Mutating a minibinder against methionine synthase from Thermotogota

Target sequence: MSLSIQMRETIGNMHLRGVDSIDPFLFHRTDLTSELIALGFLPTSFHSTSSVTVFVSTLGIRIDEEIQRDFVEGRTLEGLLLDAWASEAIEAINDLFDAYIRENRSGTRRFSPGYGDVDIRKNHDILGYLTSEALTQGGCPLSHRISVNPSTGIMIPRKTTIAMIGWFS

Starting binder sequence: MNVLELLRRIFRSPGSDEAAEEMREAFKEADKKQDEKAWYIFTPRFKKVFKKLLNDEYEEVMEEEEEEEEEEE

In silico complex, binder last:
């Protein structure tokens, strides 16, 4: 299996640009399942858990701007590669966090709105929970860095994840 | 091997146990600061460690690709 010299150079440039353009950010909270059920964003399968960790992660806006610039300037292959790179990078952060928080605990698989019985528009509700008014009065960067369209559930920055893990004890 | 498979090797190769430990310590540091400030996890150290991990994995994967190509000749 081999790659052309030109493709290797393209991949190398993509990787360097990706690493230089990310500003990773993650915030998480854990509360009792009994306190979260009334908020309406838990999947039914979490009702048997004792507590839920809710988190949001992002690569930040600069990587989005780099990808968009590639497309606007006609560098379609480069834009597609950087977009794929960034999708793998945010998943890598999510996997590293998952391993960190799960370490000694029995829990569900990671769950995100848009799957199962939770509508993707619940991303807006979950972000509100994470950035409640009381917590944002202290200058919380989360409300200034991540937004969710309440009608579509689409998040900005685009390389952003909202997810939950339920714990059984 | 296509480019998507190569990317998956970069991001799904966990590196050494030492690298995994360093990432875990970076998360612990970020969590301590979150408890103090209520809001965020990522510190300059976490960003540095994560970017170093990605670069190390990229170099290792690209060296493996070159070795596989040479063996096929």
């Amino acid at each position: 299996m081999s790659l052309s010299i030109q493709m290797r150079e393209t991949i190398g440039n993509m990787h360097l640009r990706g690493v230089d353009s990310i500003d990773p950010f993650l915030f998480h909270r854990t509360d009792l399942t009994s306190e979260l059920i009334a908020l309406g964003f838990l999947p039914t399968s979490f009702h048997s858990t004792s507590s839920v960790t809710v988190f949001v992660s992002t690569l930040g806006i600069r990587i989005d701007e780099e990808i968009q610039r590639d497309f606007v300037e006609g560098r379609t292959l480069e834009g597609l590669l950087l977009d794929a790179w960034a999708s793998e990078a945010i998943e890598a952060i999510n996997d590293l966090f998952d391993a960190y928080i799960r370490e000694n605990r029995s829990g569900t698989r990671r769950f995100s709105p848009g799957y199962g019985d939770v509508d993707i528009r619940k991303n807006h509700d979950i972000l509100g929970y994470l950035t409640s008014e009381a917590l944002t009065q202290g200058g919380c960067p989360l409300s200034h860095r991540i937004s969710v369209n309440p009608s579509t559930g689409i998040m900005i920055p685009r390389k952003t994840t909202i997810a939950m893990i339920g714990w059984f004890s | 091997m296509n480019v998507l498979e190569l990317l998956r090797r970069i991001f799904r190769s966990p590196g050494s146990d030492e690298a995994a430990e360093e990432m875990r310590e970076a998360f612990k540091e970020a969590d301590k600061k979150q408890d103090e400030k209520a809001w965020y996890i990522f510190t300059p150290r976490f960003k540095k460690v994560f970017k170093k991990l990605l670069n190390d994995e990229y170099e290792e994967v690209m060296e493996e690709e070159e070795e596989e190509e040479e063996e096929e000749e």

All structures and outcomes here come from computational prediction, and none has been measured.

1. Q: Might the F11Y/L53V variant be expected to bind the target more poorly than the starting design? A: Yes, poorer binding is expected. On the binder's first helix, F11 lies against target W85, E88, A89 and A92. Tyrosine hydrogen-bonds to target H15 and W85 but leaves the alanines, possibly a poor trade at a largely nonpolar site. Binder position 53 only grazes target L96 with either side chain, although its share in the result cannot be separated. The starting design remains the current lead.

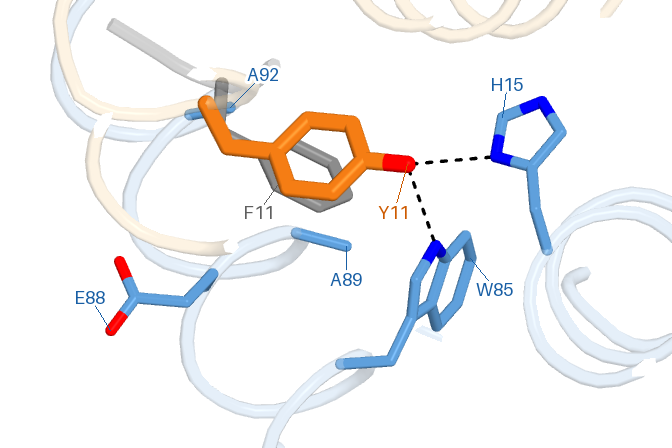
Binder F11Y near target H15, W85, E88, A89 and A92, with the old side chain gray, the new one orange and target residues blue. In every panel, a dashed line is a polar contact in that particular model; only those that persist from model to model count as bonds in the text.

2. Q: Is V3Y/W39M favourable or unfavourable for predicted binding? A: Favourable. Binder Y3 keeps valine's contacts with target I11 and L81, loses M7, and adds a hydrogen bond to the L81 backbone. On the binder's strand, W39 touches target F27, T136, C140 and P141, whereas M39 rests against target H28 and pairs with it backbone to backbone. Either new hydrogen bond may help fix the binder in place. Both mutations enter the current lead.

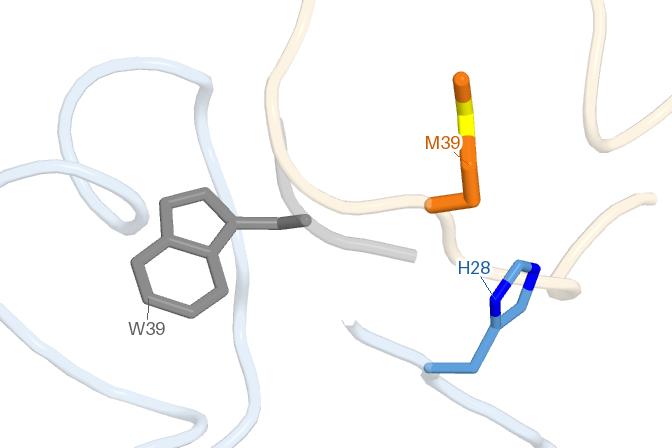
Binder W39M beside target H28, with the old binder superimposed on the new pose.

3. Q: Would the F27I/F50I variant be preferred over the current lead for engaging the target? A: No, the current lead is predicted to bind better. Binder F27, on the second helix, meets target L96, F97 and Y100, while I27 reaches only Y100. On the third helix, I50 keeps target I93 and picks up P24 but gives up I22 and L96. Isoleucine is also hydrophobic, so the loss suggests that this surface needs the reach and breadth of a ring at one or both positions.

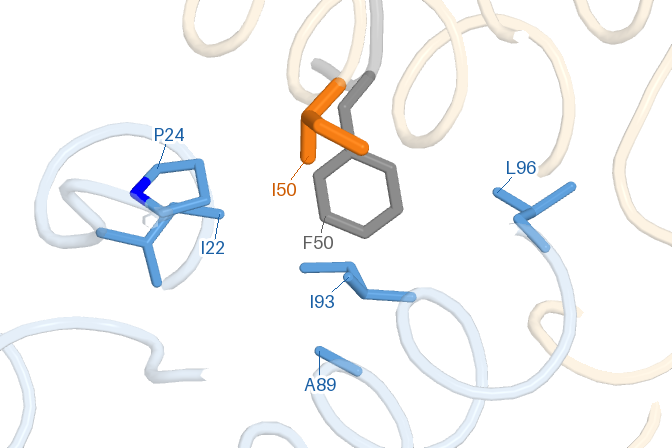
Binder F50I among target I22, P24, A89, I93 and L96.

4. Q: For the F11W/M39K/K51R variant, in which direction, if any, does predicted binding move? A: Sharply downward. Binder W11 touches the same target residues as F11, so its contacts reveal no clear fault. Binder K39 lies against target F27 and H28 but loses the backbone pairing. Binder R51 retains target V19, lets go of I22 and brings its positive charge near target R62. Lost hydrogen bonds and charge repulsion may both contribute.

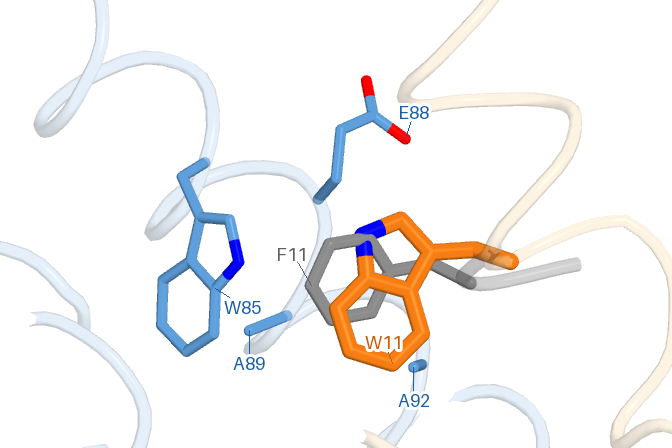
Binder F11W beside target W85, E88, A89 and A92.

5. Q: Does Y3F/R8H/F27Q raise predicted binding? A: It doesn't; it lowers it greatly. The variant cannot be placed reliably on the target, so only the old contacts offer clues. Y3F removes the hydroxyl that presumably bonds to the target L81 backbone, and F27Q puts a polar amide where a ring covers target L96, F97 and Y100. Binder R8 only brushes target E88 in the current lead, making it a less obvious cause.

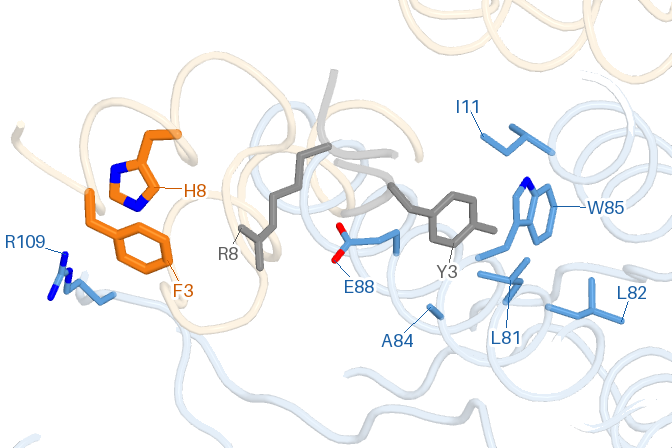
Binder Y3F/R8H overlaid on the earlier design's pose, near target I11, L81, W85 and E88.

6. Q: If L7F/Y40R/K51R went into the binder, would the modelled complex be more or less stable? A: Far less stable, with no dependable binding arrangement. Binder L7 sits against target A84, W85 and E88, where a rigid ring may not fit. Y40R replaces an aromatic neighbour of target F25 and F27 with a charged side chain. K51R also features in the steep decline of trial 4, but neither trial isolates it.

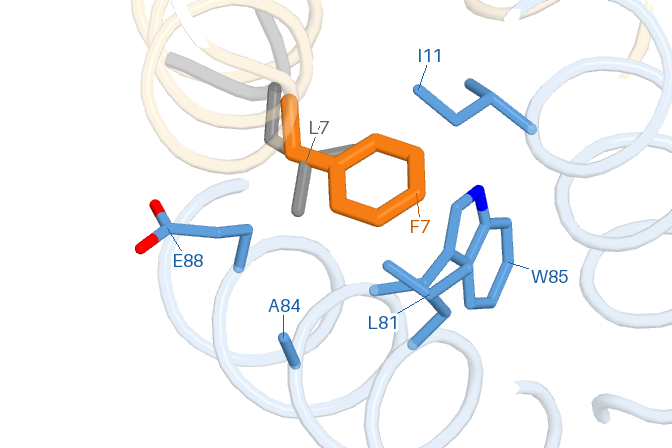
Binder L7F with target I11, L81, A84, W85 and E88.

7. Q: Might the F11N/F27V variant be expected to bind more poorly than the current lead? A: Yes, much poorer binding is expected, and its position on the target is uncertain. Asparagine offers little nonpolar surface to target W85, A89 and A92, and valine is probably too short to span target L96, F97 and Y100. Weakening both hydrophobic patches at once is a plausible explanation.

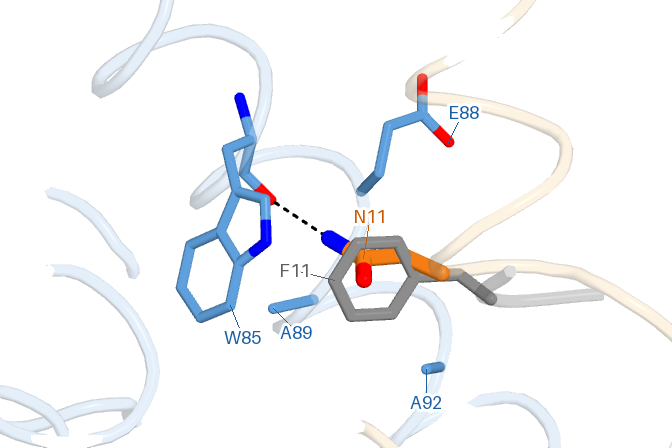
Binder F11N with target W85, E88, A89 and A92.

8. Q: Is L7S/R12N/N55Y favourable or unfavourable for predicted binding? A: Strongly unfavourable. The binder's small, polar S7 scarcely reaches target W85 and loses A84 and E88. Binder Y55 leans on target H15 and L16 but lacks asparagine's hydrogen bond to H15, while binder position 12 makes only marginal contact before and after. Elsewhere, binder M39 and K51 lose their bonds to the backbones of target H28 and V19, suggesting that the disturbance spreads across the interface.

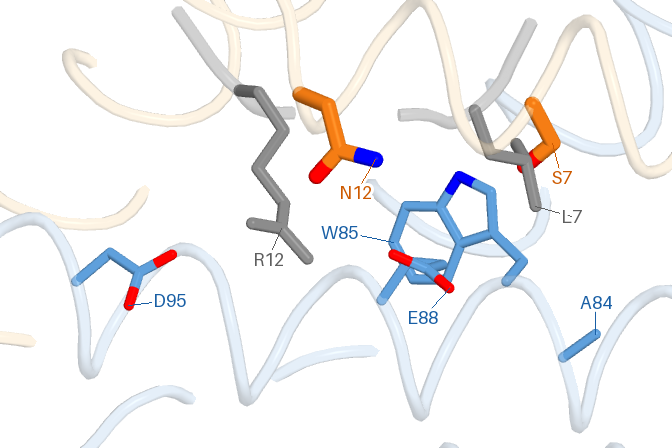
Binder L7S/R12N near target A84, W85, E88 and D95.

9. Q: Would the D31T/A38I variant be preferred over the current lead for engaging the target? A: No, the prediction favours the current lead. Binder D31 hydrogen-bonds to target H28 and Y100, which the shorter, uncharged threonine hardly touches. Binder I38 keeps alanine's contact with target F27 and exchanges L135 for R29. Losing the carboxylate's hydrogen bonds seems the likelier cost, although the mutations are not tried separately.

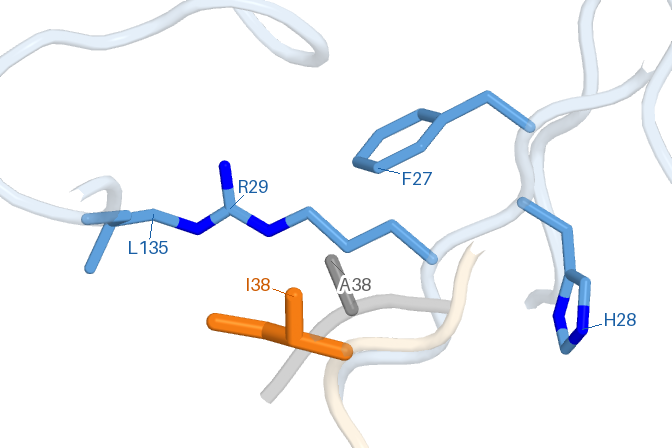
Binder A38I beside target F27, H28, R29 and L135.

10. Q: For the L4F/F11L/F42Y variant, which way, if at all, does binding change? A: Upward: predicted binding improves. Binder F4 settles against target A84, which leucine only skims. Binder L11 keeps target W85, E88 and A89 while losing A92, so an aromatic ring appears dispensable here. Binder Y42 touches target F25 just as phenylalanine does. Binder Y3 also gains target M7, T10 and M14, suggesting a better-seated first helix. All three mutations are carried forward, with no way to credit just one.

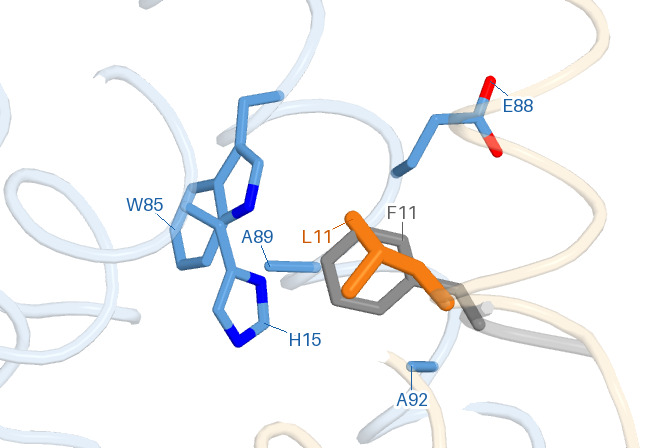
Binder F11L among target H15, W85, E88, A89 and A92.

11. Q: Does M39Q/F50R raise predicted binding? A: It doesn't; binding falls steeply, and no trustworthy pose emerges. In the current lead, binder F50 nestles among target I22, P24, A92, I93 and L96. Arginine would bury a charge in these nonpolar surroundings, which is usually costly. M39Q may also disturb the strand pairing with target H28, but the new contacts are unknown.

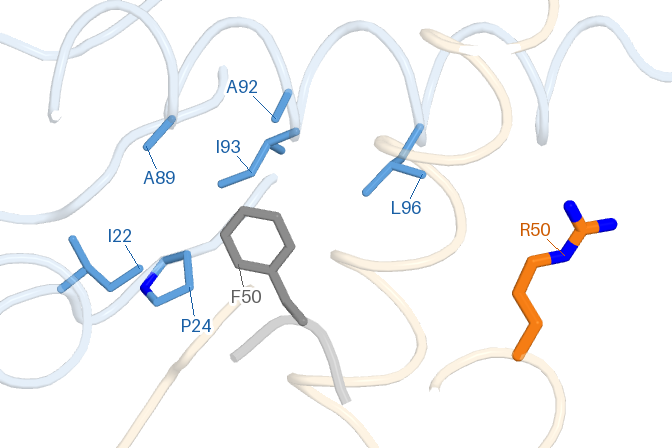
Binder F50R overlaid on the earlier design's pose, with target I22, P24, A92, I93 and L96.

12. Q: If Y40G/K51N went into the binder, would the modelled complex be more or less stable? A: Less stable. Binder Y40 covers target F27, C140 and P141, whereas glycine leaves only glancing contacts. Neighbouring binder M39 loses its hold on target H28, perhaps because glycine makes the strand more flexible. Binder N51 still touches target V19 but lacks lysine's contact with I22 and its hydrogen bonds to both residues' backbones.

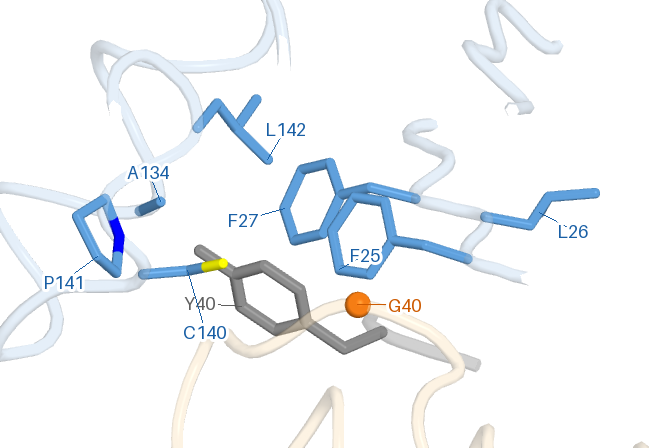
Binder Y40G near target F25, L26, F27, C140 and P141.

13. Q: Might the L7I/E70A variant be expected to bind the target more poorly? A: No; it is expected to bind better. Binder I7 keeps target W85 and E88 but drops I11 and A84, while binder F4 gains target L81 and binder Y58 gains target I11. Isoleucine's different branching may let the helices settle differently. Binder position 70 has no lasting target contact in either form, though removing its charge could matter indirectly. The contacts explain the gain only in part. Both mutations join the current lead.

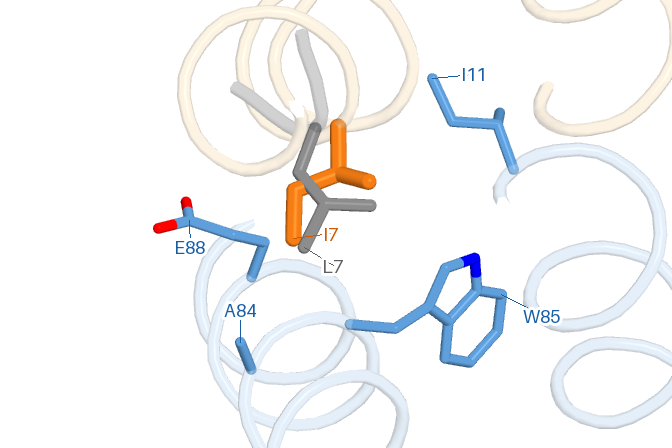
Binder L7I beside target I11, A84, W85 and E88.

14. Q: Is P14M/M62L favourable or unfavourable for predicted binding? A: Unfavourable. In a binder loop, M14 reaches target A92 where proline has no consistent partner. However, binder M62 lies against target R8 and I11, and the shorter leucine loses both. Binder Y3 also loses its bond to the target L81 backbone. The new loop contact apparently does not offset these losses.

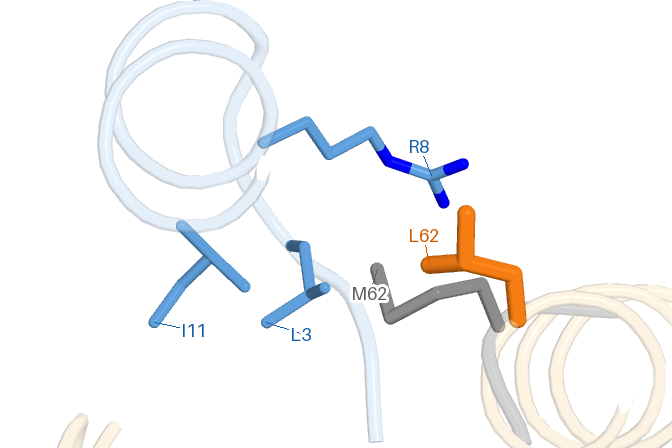
Binder M62L with target L3, R8 and I11.

15. Q: Would the R12N/K51I variant be preferred over the current lead for engaging the target? A: No, the current lead is modelled as binding better. In that design, binder R12 now forms salt bridges with target E88 and D95 and lies along E91 and A92. The short, neutral asparagine manages only a hydrogen bond to E88. Binder I51 has no amino group to donate to the backbones of target V19 and I22, and makes little contact with them. Both polar losses plausibly matter.

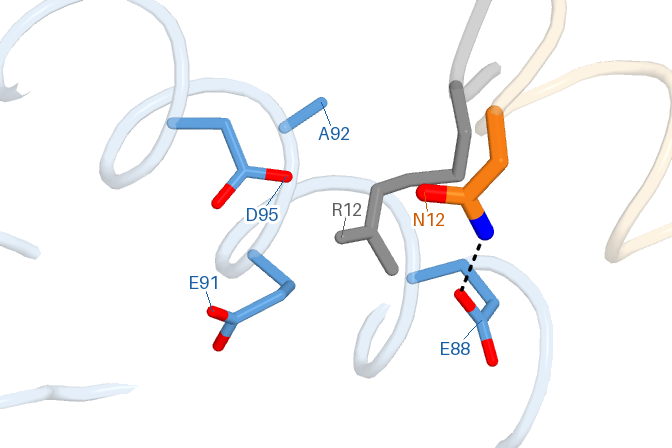
Binder R12N near target E88, E91, A92 and D95.

16. Q: For the A20K/E25K/E69L variant, what is the direction of any change in binding? A: Downward: predicted binding deteriorates. Binder E69 forms a salt bridge with target R8 and a hydrogen bond to the target L3 backbone; leucine loses both and keeps only the contact with target S2. Binder positions 20 and 25 have no persistent target contacts before or after. All three mutations make the binder more positive, and binder K47 and K51 now sit near target R62, so repulsion may add to the cost.

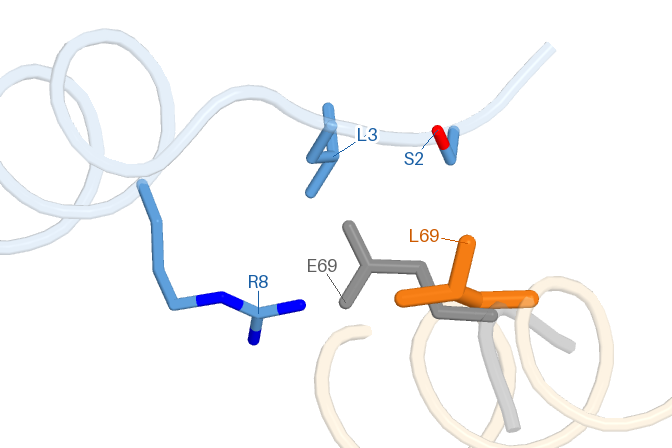
Binder E69L beside target S2, L3 and R8.

The best design overall comes from trial 13. It carries V3Y/L4F/L7I/F11L/W39M/F42Y/E70A and is predicted to bind far better than the starting design, with a confidently modelled interface.

Final binder sequence: MNYFELIRRILRSPGSDEAAEEMREAFKEADKKQDEKAMYIYTPRFKKVFKKLLNDEYEEVMEEEEEEEAEEE

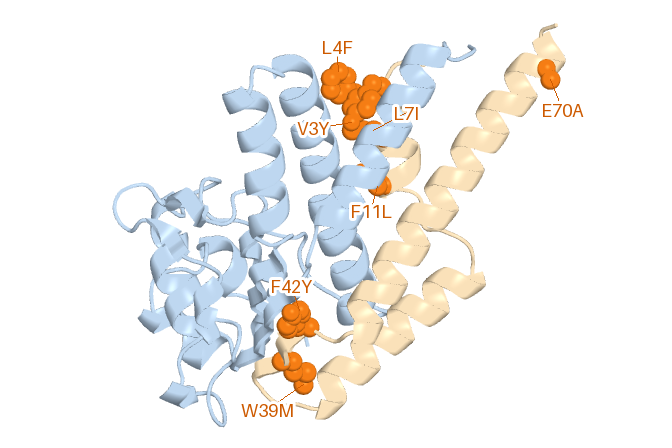
The whole final complex, with the target pale blue, the binder pale orange and side chains that differ from the start as orange spheres.

The predictions favour a binder with well-fitted hydrophobic side chains on each helix, although the mutations come in groups and each preference is therefore an inference. On the first helix, aromatic Y3 and F4 suit the surface around target I11, L81 and A84, with Y3 also supplying a hydrogen bond, while medium-sized aliphatic I7 and L11 suit target W85 and its neighbours. Binder F27 and F50 provide broad rings for target I22, I93, L96, F97 and Y100. The binder's strand pairs with target H28 and L26 through M39 and I41, with aromatic Y40 and Y42 covering target F27 and F25.

Around this core, the predictions favour specific polar partners: binder D31 for target H28 and Y100, binder K51 for the target backbone at V19 and I22, binder R12 for target E88 and D95, and binder E69 for target R8. They disfavour polar or charged replacements at binder positions 7, 11, 27, 39 and 50, extra bulk at 7 or 11, loss of the rings at 27, 40 or 50, and replacement of K51, even by arginine.